Side-chain swaps in a nanobody against a polymerase beta nucleotidyltransferase domain

The target is a bacterial polymerase beta nucleotidyltransferase domain-containing protein: MSPELLESIVKRIVDGYNPDKIILFGSYAYGTPTEDSDLDLFIVKDDNRKSMDRFCEVMKILRDVKGVSIEPLVFTNEELKKRVGLEDDFILEIMNRGKVMCERSPGALHPG

The starting nanobody, numbered sequentially along its chain: EVQLVESGGGLVQAGGSLRLSCVASGIDYKMNLMAWYRQPPGNERDWVATIYRTTTRYADSVKGRFTVSRDNAKNTLYLQMNSLEPEDTATYYCWDLMRFIWGQGTLVTVSS

Predicted complex (target, then binder):
Amino acid sequence: MSPELLESIVKRIVDGYNPDKIILFGSYAYGTPTEDSDLDLFIVKDDNRKSMDRFCEVMKILRDVKGVSIEPLVFTNEELKKRVGLEDDFILEIMNRGKVMCERSPGALHPG
Amino acid sequence: EVQLVESGGGLVQAGGSLRLSCVASGIDYKMNLMAWYRQPPGNERDWVATIYRTTTRYADSVKGRFTVSRDNAKNTLYLQMNSLEPEDTATYYCWDLMRFIWGQGTLVTVSS
């Protein structure tokens, strides 16, 4: 997958869904992607809809994208906090090793 | 409406094996991101294993003994538990991380 296609996908999600954060994970972030590799995106947005409805909204935005298989994970901040508190290694790996592709900064991103 | 139903729990002697199943009801259901958790008597739920697409993750306490797998054609998530120890005694739950639903749980008791 070309960097231009990835950037286009991220821009579509930003423009159409306006998430708080998009994190690239899986083979494209820290593995060896193949032609059959899916694009793994973890999206954070405080959206009061049920998880499946958030997923469907993002898939509508991406419906015309060709050349890659995408199945995003869409969590709220509360849901993410709960999973981190349960020490789910899958979620922790995304947070620790994932590549942040976009992050909306409400003025809270100072180190320290 | 989607429901998760666990089965396969029971009483087993230490060193024994059990295979748990979690069946999802619903047409067109895809078990893309699923996990197993367990709740020992009198304790909080602990993460056991997560499966995302073809990638699996395990808690250190079960690595090498437990194997998670999935059959999407049957909407079924499996947990193969080998070399069981009394400390594995718990109610085991399957969890759909995309839909944020739990099953009802299935009790596993490992006697010494």

The structures and binding effects described here, however believable, are computed rather than measured.

The nanobody's Tyr52, in CDR2, hydrogen-bonds to the target's Asp40 and rests against it, Phe25 and Phe90. Its Phe100, in CDR3, lies against the target's Ser51, Phe75 and Glu79. Do Tyr52→Val and Phe100→Asn together tend to improve or spoil binding?

They are predicted to spoil it, and the mutant has no reliable docked position. Losing two aromatic rings probably leaves hydrophobic target surface uncovered, though the blame cannot be divided.

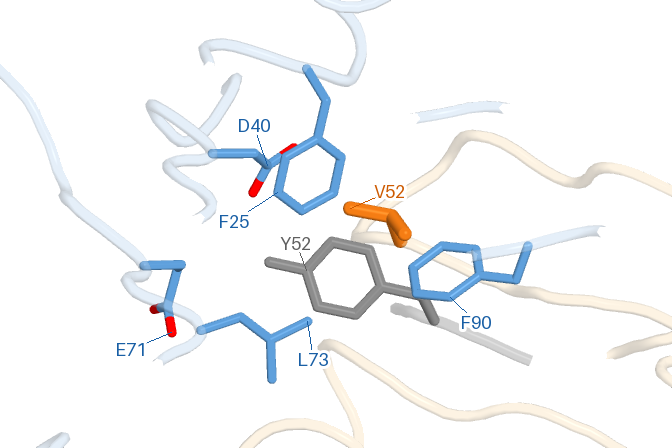
Tyr52→Val, with the old side chain in gray, the new one in orange and the target's residues, including Phe25, Asp40 and Phe90, in blue. Only one of the repeated predictions is pictured each time, with dashes for its possible hydrogen bonds; a bond that most other predictions lack is treated as absent in the text.

Arg99, in the nanobody's CDR3, leans on the target's Met52. Does Arg99→Glu confer improved recognition?

No, predicted recognition worsens, and the placement becomes uncertain. The swap reverses a charge, but the arginine has no salt bridge to lose, so the contacts offer little explanation.

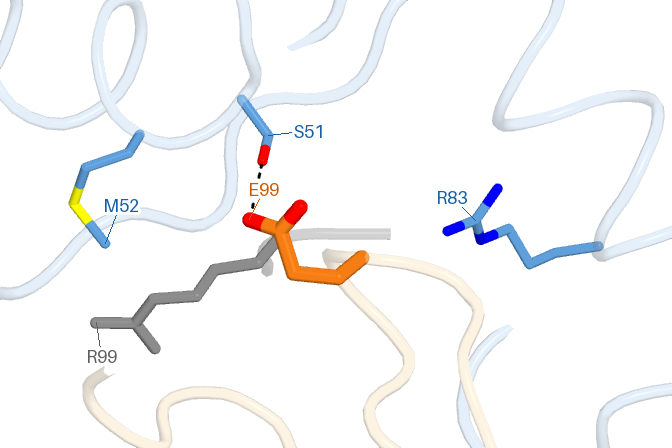
Arg99→Glu beside the target's Ser51, Met52 and Arg83.

In CDR2, Thr50 hydrogen-bonds to the target's Asp88 and touches Phe90, while Arg57 lies along the target's Asp89 and Phe90 and forms salt bridges with Asp89 and Glu93. What are Thr50→Tyr and Arg57→Lys likely to do to binding?

They are expected to diminish it, and no convincing complex emerges. Tyrosine may be too bulky for the threonine's place, and lysine keeps the charge but lacks arginine's flat end for covering a ring.

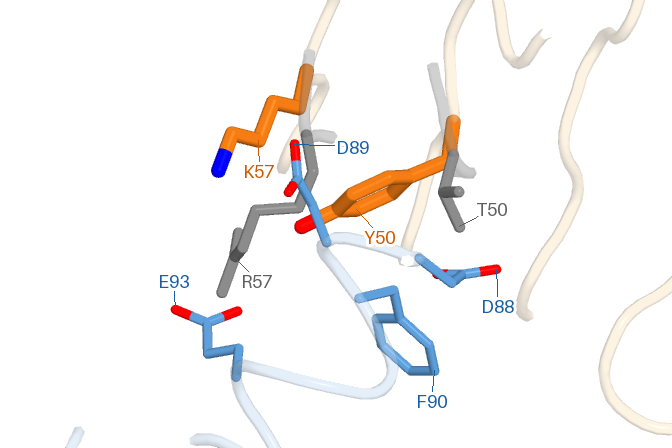
Thr50→Tyr and Arg57→Lys with the target's Asp88, Asp89, Phe90 and Glu93.

CDR2's Arg53 forms salt bridges with the target's Asp38 and Asp40. CDR3's Met98 touches the target's Phe55 and hydrogen-bonds through its backbone to Ser51. Would Arg53→Tyr with Met98→Tyr improve binding or spoil it?

The prediction is that they spoil it, leaving the docking unsettled. Removing a positive charge from beside two aspartates is a plausible cause, though a rigid ring at 98 may also fit poorly.

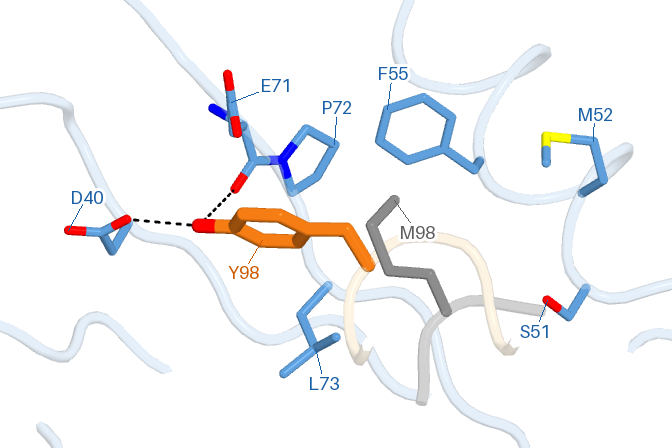
Met98→Tyr among target residues including Ser51, Met52 and Phe55.

Does Arg53→His alone, at the position that pairs with the target's Asp38 and Asp40, confer better recognition?

No, computed recognition worsens, with no dependable binding geometry. Histidine is shorter and mostly uncharged at neutral pH, so this single swap suggests that the acidic pair needs a positive partner.

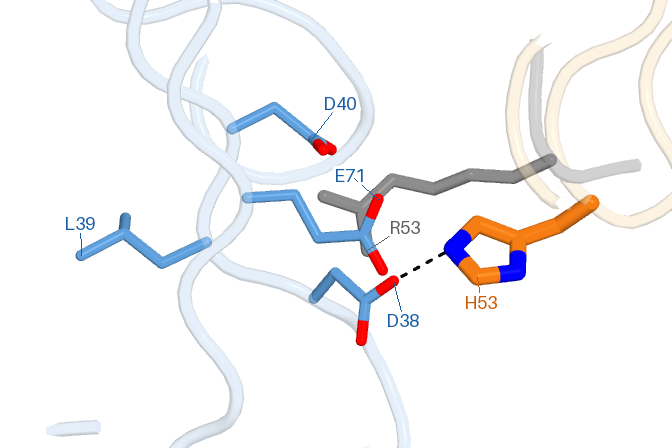
Arg53→His near the target's Asp38, Asp40 and Glu71.

Asn32, in CDR1, hydrogen-bonds to the target's Glu71, as Thr50 does to the target's Asp88. What is the likely effect of Asn32→Arg with Thr50→Val?

Predicted binding diminishes, and the mutant cannot be placed with confidence. Valine matches threonine's shape but lacks its hydroxyl, which may be the cost. Arginine could in principle pair with Glu71, but no benefit shows in this combination.

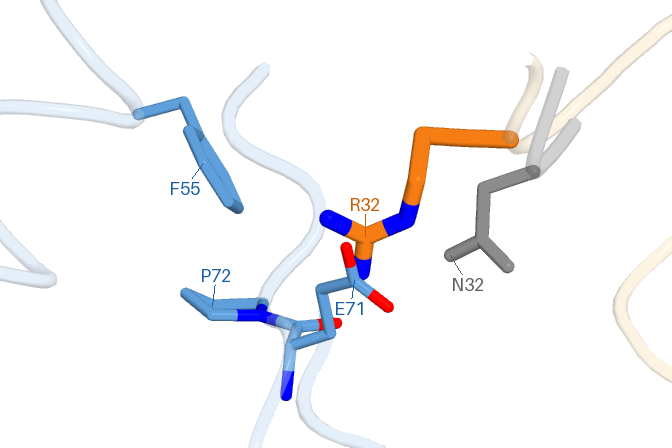
Asn32→Arg, laid onto the earlier design's pose, with the target's Phe55, Glu71 and Pro72.

Arg57 pairs with the target's Asp89 and Glu93, and CDR3's Leu97 sits against the target's Arg83. Do Arg57→Lys and Leu97→Arg tend to help binding or harm it?

They are predicted to harm it, and no trustworthy arrangement appears. An arginine at 97 may be repelled by Arg83, although Lys57 has now featured in two losing mutants. The starting design remains the running best.

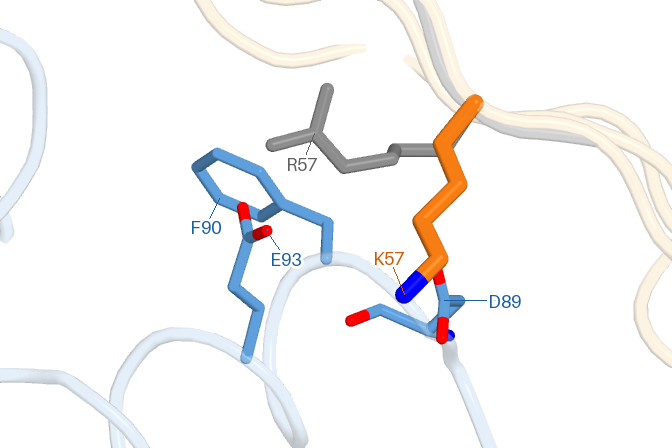
Arg57→Lys, laid onto the earlier design's pose, with the target's Asp89, Phe90 and Glu93.

Arg57 covers the target's Phe90 alongside its salt bridges, and Arg99 touches the target's Met52. Does Arg57→Tyr with Arg99→Glu confer improved recognition?

Yes, predicted recognition improves greatly, and both swaps enter the running best. Tyr57 lies against the target's Asp89, Phe90 and Glu93 and hydrogen-bonds to Glu93, while framework Trp47 gains a hydrogen bond to the target's Asp88. Glu99 only grazes Met52. Since Arg99→Glu lost on its own, the tyrosine probably drives the gain, offering a broad ring and a hydroxyl in place of a charge.

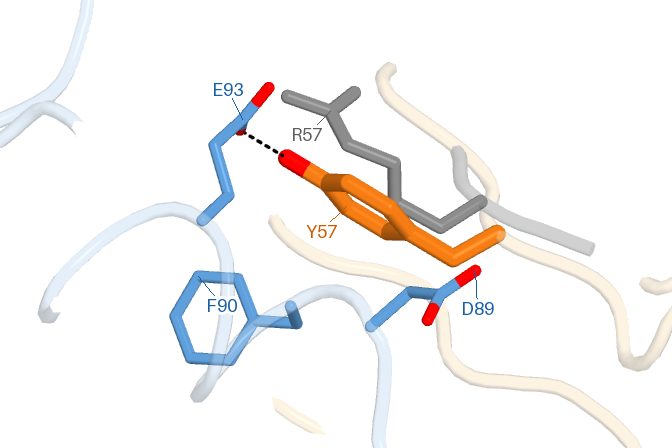
Arg57→Tyr with the target's Asp89, Phe90 and Glu93.

Tyr57 now spans the target's Asp89, Phe90 and Glu93, and Leu97 rests on the target's Phe75. What are Tyr57→Val and Leu97→Ile likely to do?

They are expected to diminish binding sharply, with no credible docking left. Valine has neither tyrosine's reach nor its hydroxyl. Isoleucine looks the milder change, but its branching near the backbone could matter too.

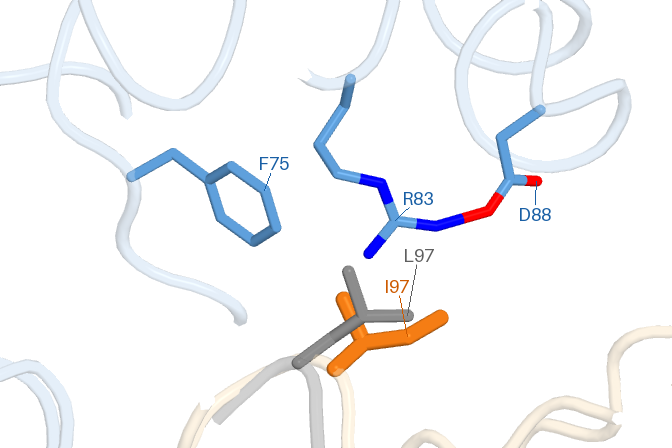
Leu97→Ile with the target's Phe75, Arg83 and Asp88.

In the running best, Arg53 pairs with the target's Asp38 and Asp40 and touches Glu71, while Met98 contacts the target's Phe55. Do Arg53→Lys and Met98→Leu improve or spoil binding?

They improve it in the prediction, and both are carried forward. Lys53 keeps the salt bridges and the Glu71 contact, and Leu98 settles against the target's Met52. This suggests that position 53 needs a positive charge more than arginine itself, though which swap supplies the gain is unresolved.

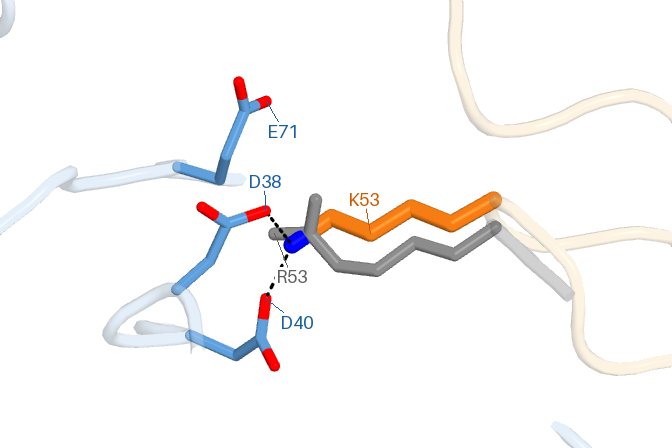
Arg53→Lys with the target's Asp38, Asp40 and Glu71.

Tyr57 hydrogen-bonds to the target's Glu93 and covers Phe90, while its CDR2 neighbor Tyr58 just brushes the target's Asp89. Does Tyr57→His with Tyr58→Asn give better recognition?

No, modelled recognition is far worse, and the complex is poorly defined. Histidine's smaller ring may not reach across the same patch. Tyr58 might also support the nanobody's own structure despite its slight contact.

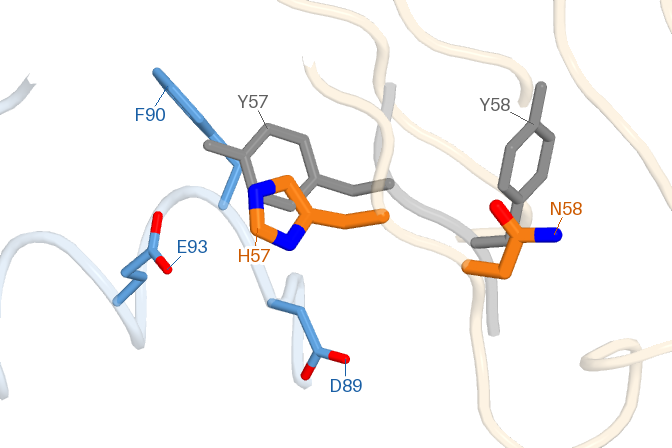
Tyr57→His and Tyr58→Asn with the target's Asp89, Phe90 and Glu93.

Asn32 now only skims the target's Glu71, while Tyr52 contacts the target's Phe25, Asp40, Leu73 and Phe90 and hydrogen-bonds to Asp40. How are Asn32→Asp and Tyr52→His likely to affect binding?

They are predicted to diminish it. Asp32 puts a negative charge close to Glu71, and His52 keeps Phe25 and Phe90 but loses Leu73 and the bond to Asp40. Repulsion and a less complete fit may both contribute.

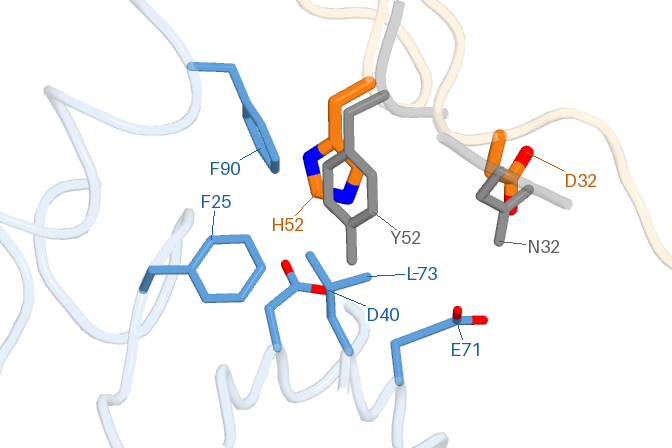
Asn32→Asp and Tyr52→His with the target's Phe25, Asp40, Glu71, Leu73 and Phe90.

Thr50 hydrogen-bonds to the target's Asp88, and Lys53 pairs with the target's Asp38 and Asp40. Would Thr50→Ile with Lys53→His tend to improve binding or spoil it?

They spoil predicted binding badly. Ile50 touches Asp88 and Phe90 without a hydrogen bond, and His53 keeps only the Glu71 contact. Framework Tyr37 also loses its bond to Asp88, and CDR3's Trp95 loses touch with the target's Arg83. Both swaps leave acidic groups without partners, which probably explains the drop.

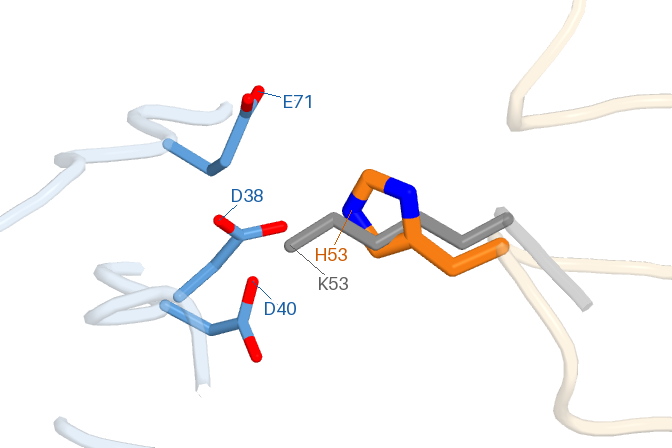
Lys53→His with the target's Asp38, Asp40 and Glu71.

Tyr52 bonds to the target's Asp40 amid Phe25, Leu73 and Phe90. Does Tyr52→Lys confer improved recognition?

No, predicted recognition worsens greatly, and no reliable fit is found. Lysine could pair with Asp40, but a thin, charged chain is probably a poor substitute for a ring among those hydrophobic neighbors.

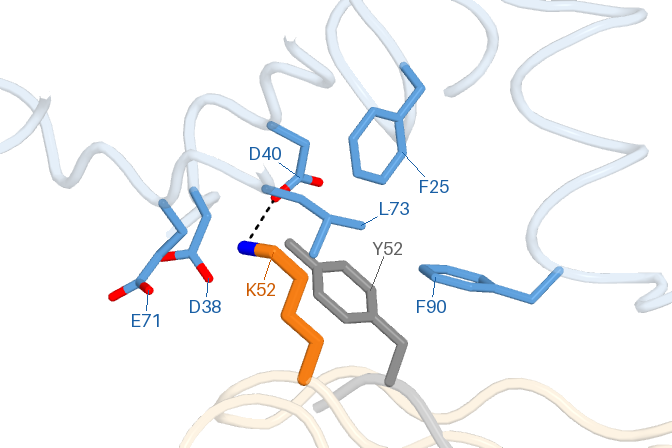
Tyr52→Lys among target residues including Phe25, Asp40, Leu73 and Phe90.

In the running best, Leu97 touches the target's Phe75, while Phe100 makes no lasting contact. What are Leu97→Tyr and Phe100→Trp likely to do to binding?

They are expected to enhance it, and both join the running best. Tyr97 reaches the target's Phe75, Arg83 and Ile91 and hydrogen-bonds to Asp88, while Trp100 lies against the target's Ser51, Phe75 and Glu79. Leu98 adds the target's Phe55, though Tyr37 loses its bond to Asp88 and Tyr52 its contact with Leu73. The larger rings probably fill the space around Phe75 better, but neither can be credited alone.

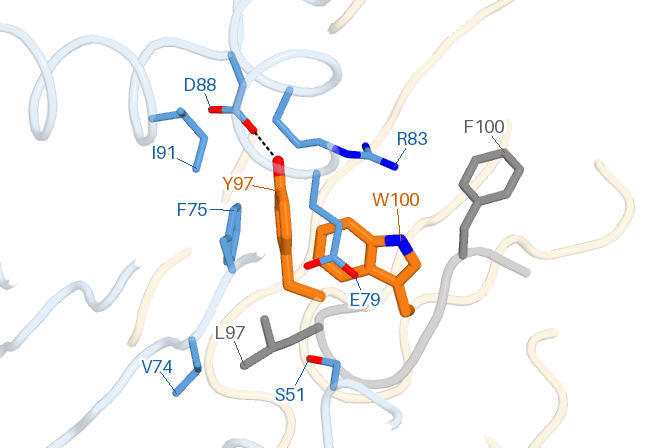
Leu97→Tyr and Phe100→Trp with target residues including Ser51, Phe75, Glu79, Arg83 and Asp88.

Lys53 holds the target's Asp38 and Asp40, and Trp95 rests against the target's Arg83. Do Lys53→Asn and Trp95→Tyr help or harm binding?

The computed effect is very harmful, and the docking becomes doubtful. Asparagine cannot form salt bridges, in keeping with the earlier losses of charge at 53. The smaller ring at 95 may add to the damage.

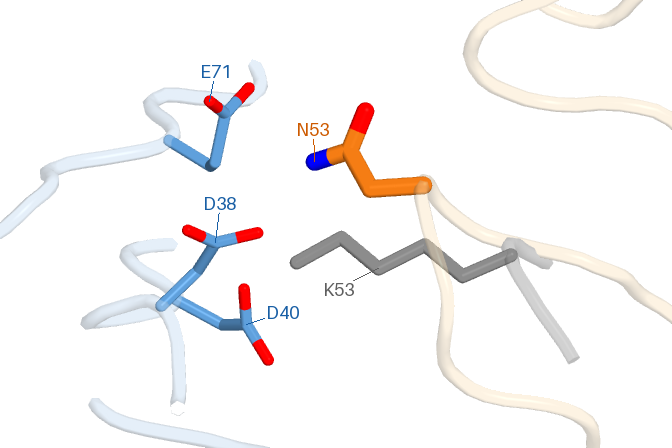
Lys53→Asn with the target's Asp38, Asp40 and Glu71.

Tyr52 contacts the target's Phe25, Asp40 and Phe90, and Tyr97 contacts the target's Phe75, Arg83 and Ile91 while bonding to Asp88. Does Tyr52→Val with Tyr97→Glu improve recognition?

No, predicted recognition falls steeply. Val52 touches only the target's Glu71, while Glu97 meets the target's Leu73 and forms a salt bridge with Arg83. Tyr37 regains its bond to Asp88, but Thr50 loses its own, and Trp47 and Tyr57 lose contact with the target's Glu87 and Asp89, respectively. The new salt bridge apparently cannot make up for two missing rings.

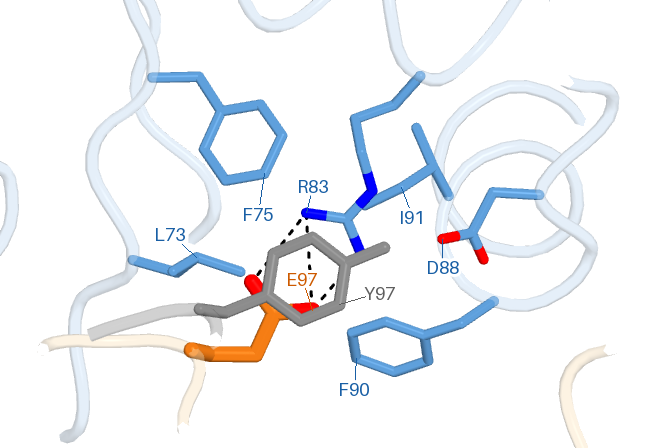
Tyr97→Glu with target residues including Leu73, Phe75, Arg83 and Asp88.

Asn32 still makes only glancing contact with the target's Glu71. What is Asn32→Leu likely to do to binding?

It is predicted to enhance it, and the swap is kept. Leu32 nestles against the target's Glu71 and Leu73, the nanobody's Tyr52 and Tyr97 also reach Leu73, and CDR1's Lys30 gains a salt bridge with Glu71. In exchange, Tyr97 gives up Arg83 and its bond to Asp88, and Leu98 loses a backbone bond to the target's Ser51. Leucine probably completes a hydrophobic cluster around Leu73, which charged arginine and aspartate would suit less well.

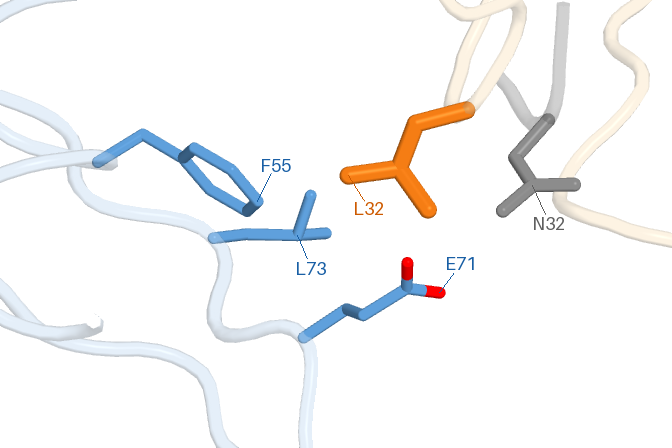
Asn32→Leu with the target's Phe55, Glu71 and Leu73.

The best design overall carries Asn32→Leu, Arg53→Lys, Arg57→Tyr, Leu97→Tyr, Met98→Leu, Arg99→Glu and Phe100→Trp. It is predicted to bind far better than the start, with a confidently modelled interface.

Its sequence is: EVQLVESGGGLVQAGGSLRLSCVASGIDYKMLLMAWYRQPPGNERDWVATIYKTTTYYADSVKGRFTVSRDNAKNTLYLQMNSLEPEDTATYYCWDYLEWIWGQGTLVTVSS

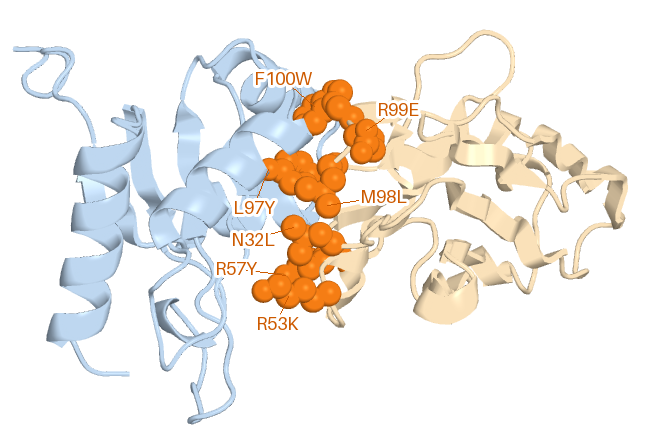
The whole final complex, with the target in pale blue, the nanobody in pale orange and the side chains that differ from the start as orange spheres.

So what does this target want from a binder? The predictions favor covering its hydrophobic Phe25, Leu73, Phe75 and Phe90 with the nanobody's Leu32, Leu33, Tyr52, Tyr57, Tyr97 and Trp100, while Leu98 meets the target's Met52 and Phe55. Tyrosine suits 52 and 57, probably because it also bonds to the target's Asp40 and Glu93. They also favor a positive side chain at 53 for the target's Asp38 and Asp40, and a small hydroxyl-bearing one at 50 for Asp88. The unchanged Lys30, Tyr37, Trp47 and Trp95 round out the interface at the target's Glu71, Arg83 and Asp88.

The predictions disfavor removing the charge at 53, replacing the tyrosines at 52 and 57 with smaller or nonaromatic residues, replacing Thr50, and putting a charge at 32 or 97. The evidence is firmest for 52, 53 and leucine at 32, where single swaps isolate the effect; the rest is inferred largely from paired swaps.